User: How does this starting design, an 86-residue minibinder, sit on its target, a creatinine amidohydrolase family protein of the mycofactocin system from Halobacteria?

Target: MRLADATWTDVRDADADLAVLPVGSTEGHGPHAPLGTDSLTAETVAEAGADAYEEATGQSVLVAPTVPVGISEEHRAFDGTLWVTPDTFRAYVRETAESLAAGDGPAAIVLVNGHGGNVDALREVAARLTRDGVARVAPFTWFEAVGEHASDMGHAGPLETAFLRHERSDLVREDRIEDARENGSERWGDWVSG

Starting binder: MKKKTEKEKEIERIKKKIMFRLLFLMMLLMESGKKNEEEIFKEVKKEAEKIIDEENKEDKDATLDDDDKEEIFKFIKEKLKELMKN

Here is the predicted structure of the unmutated complex.
Amino acid sequence: MRLADATWTDVRDADADLAVLPVGSTEGHGPHAPLGTDSLTAETVAEAGADAYEEATGQSVLVAPTVPVGISEEHRAFDGTLWVTPDTFRAYVRETAESLAAGDGPAAIVLVNGHGGNVDALREVAARLTRDGVARVAPFTWFEAVGEHASDMGHAGPLETAFLRHERSDLVREDRIEDARENGSERWGDWVSG
Amino acid sequence: MKKKTEKEKEIERIKKKIMFRLLFLMMLLMESGKKNEEEIFKEVKKEAEKIIDEENKEDKDATLDDDDKEEIFKFIKEKLKELMKN
Repeated sequence: MRLADATWTDVRDADADLAVLPVGSTEGHGPHAPLGTDSLTAETVAEAGADAYEEATGQSVLVAPTVPVGISEEHRAFDGTLWVTPDTFRAYVRETAESLAAGDGPAAIVLVNGHGGNVDALREVAARLTRDGVARVAPFTWFEAVGEHASDMGHAGPLETAFLRHERSDLVREDRIEDARENGSERWGDWVSG
Repeated sequence: MKKKTEKEKEIERIKKKIMFRLLFLMMLLMESGKKNEEEIFKEVKKEAEKIIDEENKEDKDATLDDDDKEEIFKFIKEKLKELMKN
């Protein structure tokens, strides 16, 4: 259940035990992929997983609005990049998670992350919320979970591009993929497809 | 030419996408606290079979075979063991 599309009575009646907070950023991803890649991938993963969970369990999962701006200041040289400080990011994620868990809210929250710069901050926020008894909070960074298959991709590697080409092909500039491969540099290596 | 064809590259992208979605389902099932390791693997494997069938219907030129499926199942089983140790 996407919170942005639901009424408050839909949420009440769902009585969900689990929520997902997608977390991304807005930053350069080469000429072929949109600035919102990290947010789009986190949101898509969150929604697909919520649907699969509901099919498997018969229980609804709340999908919070995606956090669209993360810790991206080091990428400021790429036009359109947006960022916040780590303190601001941690406070925003913490307060959003607290709001999700308030009252009879879900007892468990998964932070679905699409941006490498957010990893350490999300681990800290999740650990503190869990320790403080607010909710059981766990971070999940989708591209770190790939293990050894991620050897030739960073945070914006071939896996992210392949994901978008299947899920949001309307946003991928297919004619620029070959150019990005041929003209890629070390500064692009972590987030440019092959 | 690179060592892989465009078809082989597309199959690798599809497998990684599937593995990633399955890991997230696994995470959600774990965090719910309602299922044990065997139950989680069973549900994730069932979802894997559905996603693979959907992908194979969508892409007639880059279908996943039995070796690809076995790779996905092995990956999920190994990751579940790793996560359940913690």

Model: Its first helix lies along a largely hydrophobic surface. The binder's Phe20, Phe24 and Leu28 fill the middle, against target residues including Val45, Tyr53, Val110 and Phe140. Around them, the binder's Lys17, Glu31 and Lys34 form salt bridges with the target's Glu167, Arg136 and Asp17, respectively. All structures and effects here are computed rather than measured, with each step judged by comparing its predicted interface with that of the working design, the best so far.

User: Does glutamate in place of Lys16, in the first helix, make the binder bind better?

Model: No, predicted binding stays about the same. The lysine rests against the target's Leu159, whereas the glutamate hydrogen-bonds to the target's His149. The exchange seems even, and the starting design remains the working design.

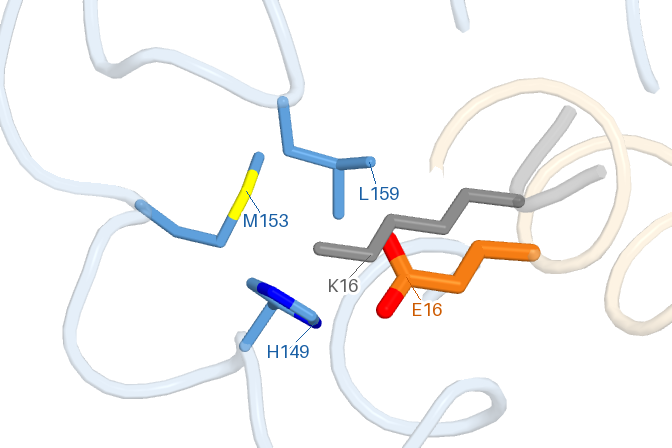
Glutamate in place of Lys16 near the target's His149, Met153 and Leu159, with the old side chain gray, the new one orange and target residues blue. Dashes in these pictures mark polar contacts in a single prediction; the description keeps to bonds found in a majority of the models.

User: With aspartate in place of Glu10, would the complex be more or less stable?

Model: About equally stable, as modelled. The glutamate has no lasting contact with the target, and the shorter aspartate only grazes the target's Arg165. Little seems at stake here, and Glu10 stays.

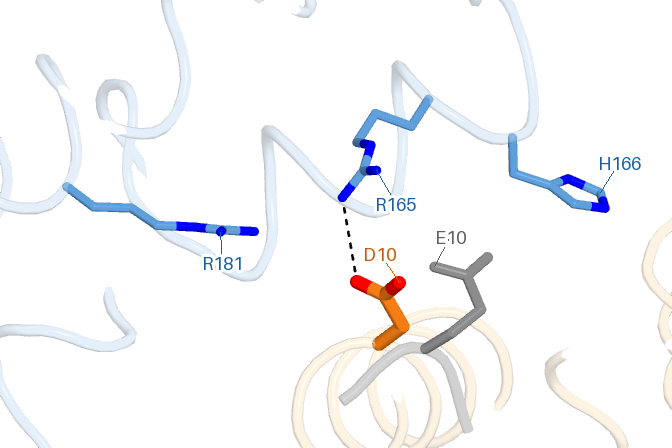
Aspartate in place of Glu10, with the target's Arg165, His166 and Arg181.

User: Does a variant with phenylalanine in place of Leu25 and aspartate in place of Lys79 bind more tightly or more loosely?

Model: Neither; it is predicted to bind about as well. The ring keeps the leucine's contacts with the target's Ala52 and Tyr53 and extends to Ala56. Position 79, in the binder's third helix, only skims the target's Ala145 with either residue. Both substitutions could be neutral, or they could cancel, and neither is kept.

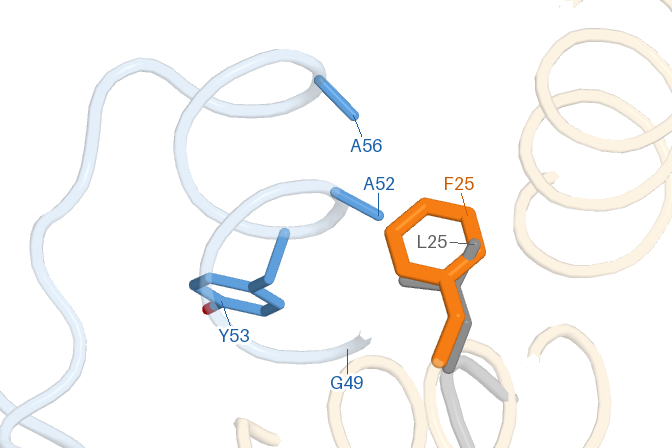
Phenylalanine in place of Leu25, with the target's Gly49, Ala52, Tyr53 and Ala56.

User: If the binder carried tyrosine in place of Ile14 and arginine in place of Glu31, would binding get stronger?

Model: No, it is expected to weaken, and the variant has no reliable pose. Ile14 has no steady contact to lose, but Glu31 pairs with the target's Arg136, so arginine would put like charges together. That is a plausible cause, though the tyrosine may contribute. The pair is dropped.

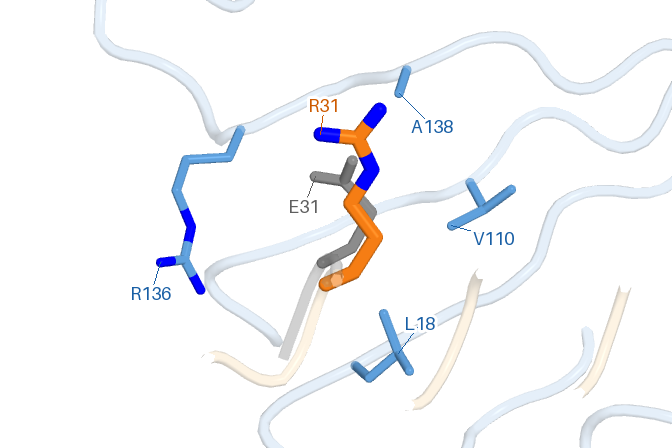
Arginine in place of Glu31, with the target's Leu18, Val110, Arg136 and Ala138.

User: Is serine in place of Leu29 likely to make the binder stickier?

Model: No, it is predicted to be less sticky. The leucine lies against the target's Tyr53, and a small polar serine would probably leave that ring less covered. The variant cannot be placed with confidence, so this is an inference. Leu29 stays.

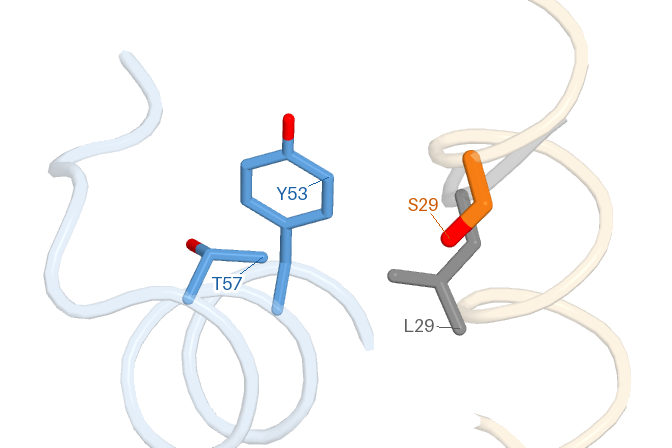
Serine in place of Leu29, with the target's Tyr53 and Thr57.

User: Does glutamine in place of Leu29 improve binding?

Model: No, predicted binding is far worse, again without a trustworthy pose. Glutamine is much nearer to leucine in size, so the two results suggest that the target's Tyr53 needs a hydrophobic neighbor and that bulk alone is insufficient. The leucine is retained.

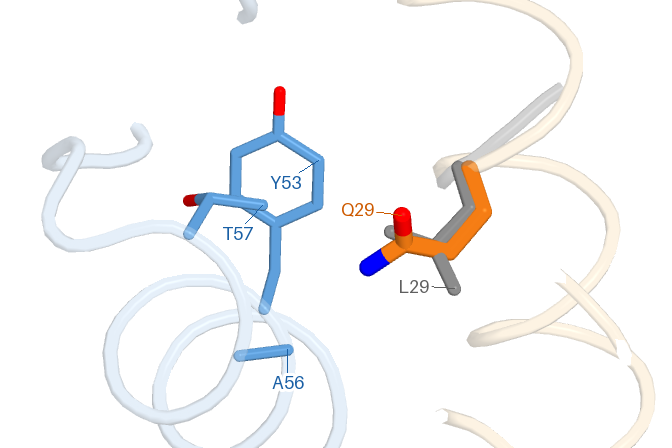
Glutamine in place of Leu29, laid onto the earlier design's pose, with the target's Tyr53, Ala56 and Thr57.

User: Would glutamate in place of Lys17 leave the complex more or less stable?

Model: About equally stable in the prediction. The lysine's salt bridge to the target's Glu167 and its contact with His166 go, and the glutamate merely brushes the target's Leu159 and Phe163. New contacts, from the binder's Met19 and Met27 to the target's Val146 and Val110, may compensate, or the bridge may be worth little. The working design is unchanged.

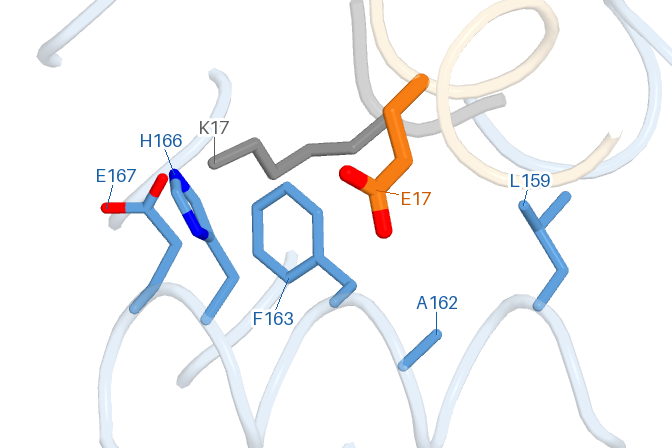
Glutamate in place of Lys17, with the target's Leu159, Phe163, His166 and Glu167.

User: Is binding tighter or looser with valine in place of Leu28 and methionine in place of Phe75?

Model: Much looser, by prediction, with no dependable pose. Leu28 nestles among the target's Leu18, Gly49, Tyr53 and Val110, while the binder's Phe75 hardly reaches the target. Valine is shorter and less suited to a helix, making it the likelier culprit, but its effect is not isolated. Both are discarded.

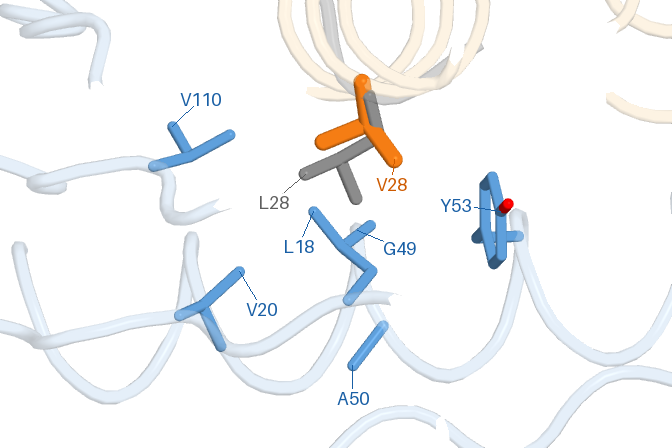
Valine in place of Leu28, with the target's Leu18, Val20, Gly49, Tyr53 and Val110.

User: Would valine in place of Phe24, in the middle of the first helix, strengthen binding?

Model: Yes, it is predicted to get stronger. Valine keeps contact with the target's Val45, Gly49 and Phe140, but gives up the ring's reach to Val20, Ala46, Val110 and Val112. The binder's Leu28 shifts from the target's Gly49 and Val110 toward Val20. Lost contacts do not explain a gain, but perhaps the ring crowds this spot and a smaller side chain lets the helix settle. This becomes the working design.

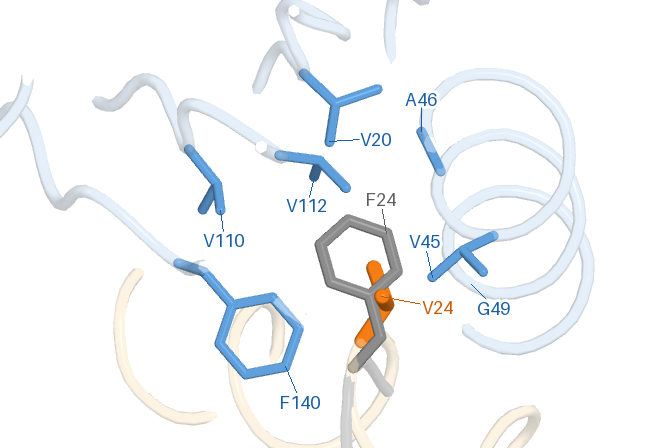
Valine in place of Phe24, with the target's Val20, Val45, Gly49, Val110, Val112 and Phe140.

User: Is phenylalanine in place of Lys79 likely to make the binder stickier?

Model: Yes, likely stickier, according to the model. In the working design, the lysine touches the target's Ala145 and hydrogen-bonds to its backbone. The ring loses that bond but lies against both Ala145 and the target's Phe140, and the binder's Val24 picks up the target's Ala46. Covering more nonpolar surface probably outweighs the bond. Phe79 is carried forward.

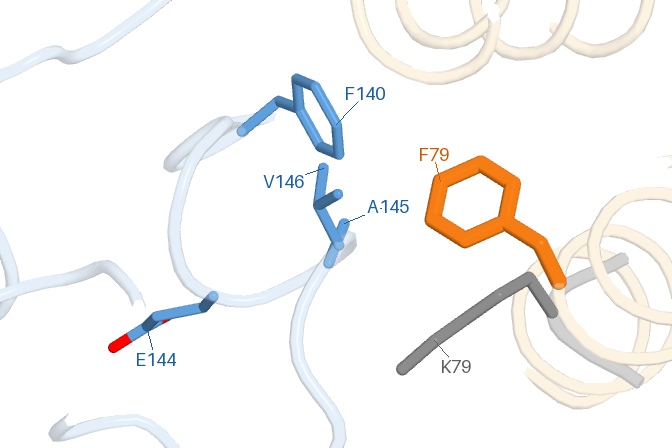
Phenylalanine in place of Lys79, with the target's Phe140, Glu144, Ala145 and Val146.

User: Does tyrosine in place of Met27 make it bind better?

Model: Yes, predicted binding goes up. The methionine touches the target's Val110 and Phe140, while the tyrosine here rests on Phe140 alone. The binder's Phe20 gains the target's Ala162 and His166, although its Phe79 slips off Phe140 and its Arg21 off the target's Ala48. Packing between aromatic rings may help, as may the resettling of the helix. Tyr27 joins the working design.

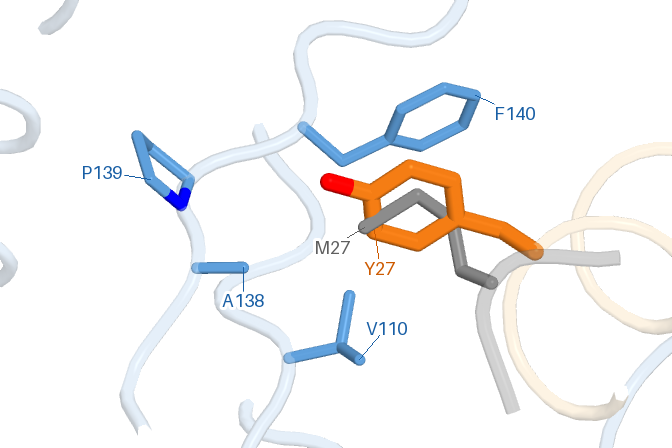
Tyrosine in place of Met27, with the target's Val110, Ala138, Pro139 and Phe140.

User: With phenylalanine in place of Leu25 and aspartate in place of Glu82, would the complex be more or less stable?

Model: More stable, as computed. Phe25 adds the target's Gly49 and Ala56 to the leucine's Ala52 and Tyr53. In the third helix, Asp82 turns a glancing contact with the target's His149 into a hydrogen bond, despite the like charge of the target's Glu148 nearby. The binder's Leu83 also meets the target's Phe140. Neither substitution can take sole credit, especially as Phe25 was part of a neutral pair earlier. Both are kept.

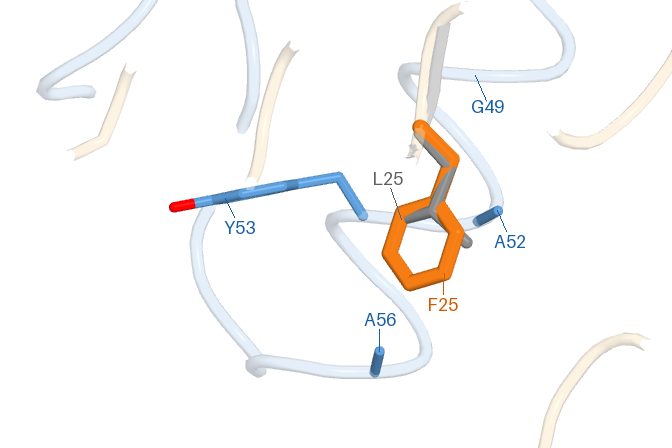
Phenylalanine in place of Leu25, with the target's Gly49, Ala52, Tyr53 and Ala56.

User: Does a variant with lysine in place of Glu31 and glutamate in place of Leu83 bind more tightly or more loosely?

Model: Far more loosely, the prediction says. Lys31 keeps a backbone hydrogen bond to the target's Arg136, but loses the salt bridge and the contact with the target's Val110. Glu83 abandons the target's Phe140 and hydrogen-bonds to His149, close to the negative Glu148. Either like-charge pairing could hurt, as could the lost packing. Neither is adopted.

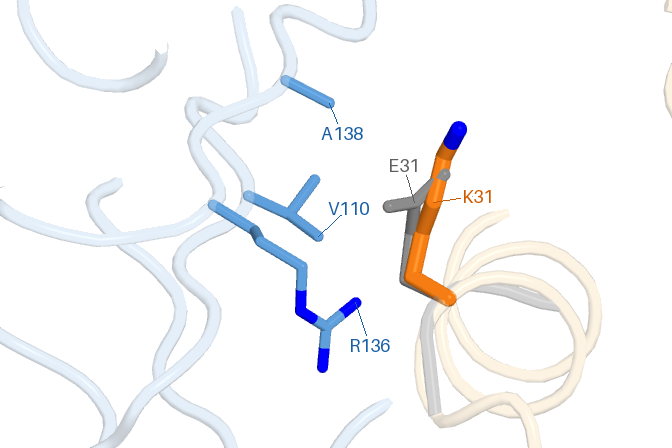
Lysine in place of Glu31, with the target's Val110, Arg136 and Ala138.

User: If the current working design carried glutamate in place of Lys16, would binding get stronger?

Model: No, modelled binding would stay about the same. Both side chains touch the target's Met153. The glutamate adds a hydrogen bond to the target's His166, while the binder's Lys17 loses contact with that histidine. Position 16 again seems indifferent to charge, and the lysine stays.

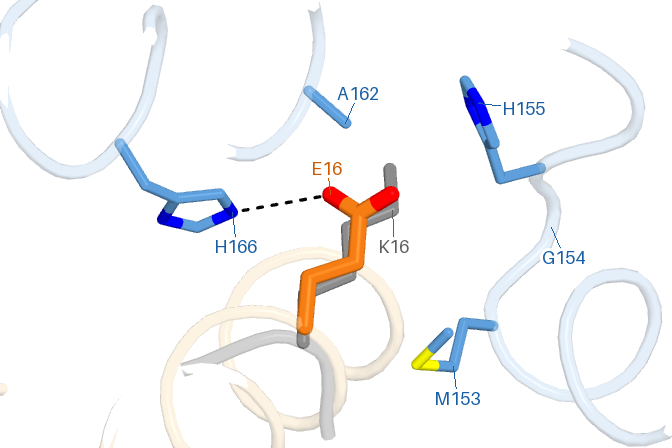
Glutamate in place of Lys16, with the target's Met153, His155, Ala162 and His166.

User: Is tyrosine in place of Arg21, in the first helix, likely to make the binder stickier?

Model: No, it is expected to be much less sticky. The arginine forms a salt bridge with the target's Glu167. Tyrosine offers that residue a hydrogen bond and touches the target's Ala48, but a neutral hydroxyl is probably a poor replacement for the charge. Arg21 stays.

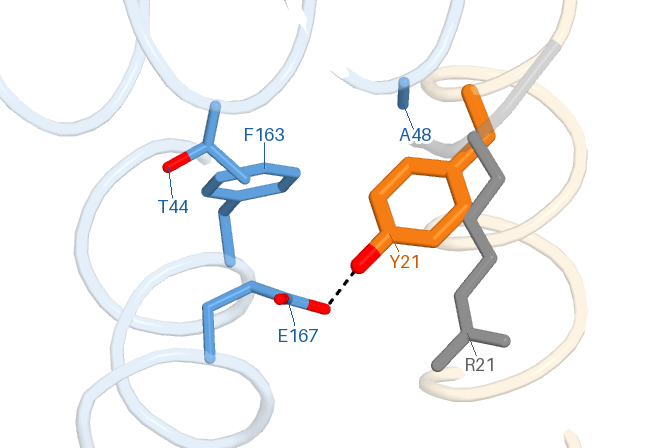
Tyrosine in place of Arg21, with the target's Thr44, Ala48, Phe163 and Glu167.

User: Does phenylalanine in place of Glu31 improve binding?

Model: No, computed binding is about the same. The salt bridge to the target's Arg136 disappears, but the backbone hydrogen bond survives and the ring spreads over the target's Ala108, Val110, Arg136 and Ala138. Packing can apparently stand in for the bridge, so its loss alone is unlikely to explain the arginine and lysine variants. Glu31 remains.

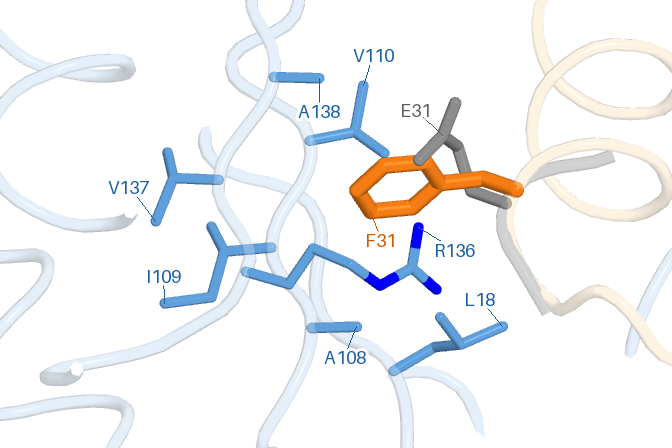
Phenylalanine in place of Glu31, with the target's Ala108, Val110, Arg136 and Ala138.

User: Would leucine in place of Arg13 make the complex more or less stable?

Model: Much less stable, as predicted. The arginine only grazes the target's His166, and the leucine settles on the target's Ala162. The binder's Glu12 and Lys15 lose contacts around the target's Asp152 to Gly154, but similar losses accompany the neutral Phe31 variant. The contacts leave this result unexplained, and Arg13 is retained.

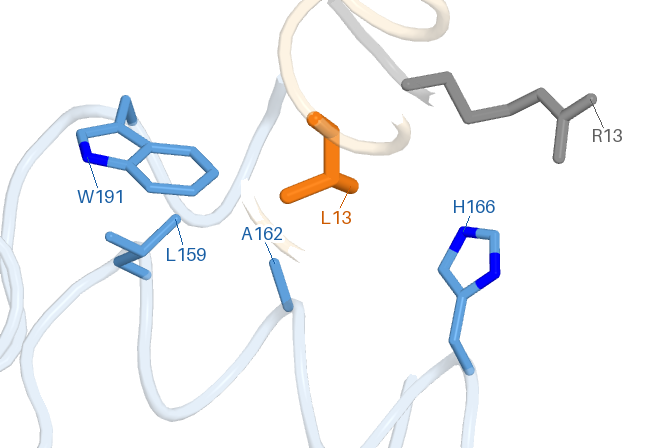
Leucine in place of Arg13, with the target's Leu159, Ala162, His166 and Trp191.

User: Is binding tighter or looser with valine in place of Arg21 and isoleucine in place of Leu23?

Model: It is predicted to be far looser, and no convincing pose emerges. Valine cannot bridge to the target's Glu167, and isoleucine may fit poorly where Leu23 meets the target's Phe140, Trp142 and Val146. Both also branch close to the backbone, which helices tend to disfavor. The causes cannot be separated, and the pair is dropped.

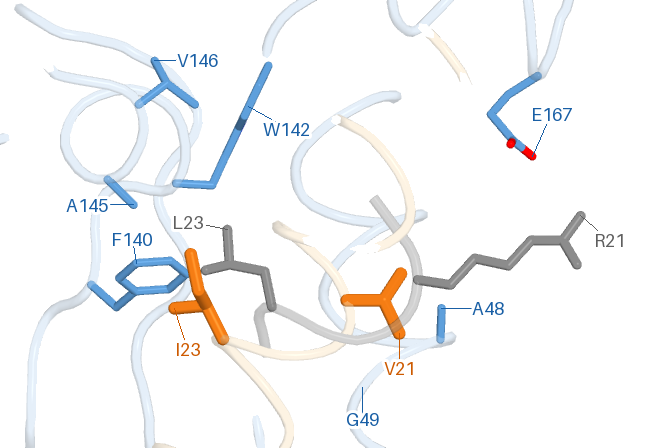
Isoleucine in place of Leu23 and valine in place of Arg21, with the target's Ala48, Phe140, Trp142, Val146 and Glu167.

User: Which design comes out best overall?

Model: The one carrying Val24, Phe25, Tyr27, Phe79 and Asp82. It is predicted to bind far better than the start, with a confidently modelled interface.

Final binder: MKKKTEKEKEIERIKKKIMFRLLVFMYLLMESGKKNEEEIFKEVKKEAEKIIDEENKEDKDATLDDDDKEEIFKFIKEFLKDLMKN

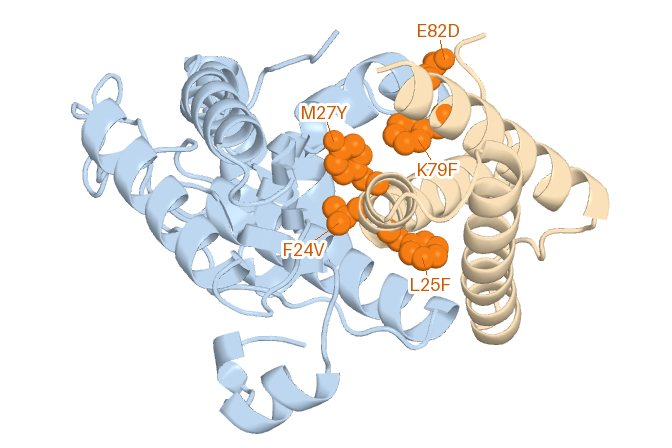
The final complex, with the target pale blue, the binder pale orange and side chains that differ from the start as orange spheres.

User: What does this target want from a binder?

Model: The predictions favor a hydrophobic first helix with side chains sized to each spot. The binder's Phe20 and Leu23 cover the region around the target's Trp142. Position 24 prefers compact valine to phenylalanine over the target's Val45 and Gly49, and 27 prefers tyrosine beside the target's Phe140. Phe25, Leu28 and Leu29 surround the target's Tyr53. From the third helix, Phe79 covers the target's Ala145 and Asp82 bonds to its His149, though Asp82 and Phe25 are supported only as a pair.

At the edges, the predictions favor keeping the binder's Arg21 opposite the target's Glu167, and Arg13 for reasons that remain unclear. Position 31 accepts glutamate or phenylalanine, while 16 and 17 tolerate charge reversal. They argue against polar residues at 29 and, on the weaker evidence of paired substitutions, against shortening Leu28 or placing like charges near the target's Arg136 from position 31 or its Glu148 from position 83.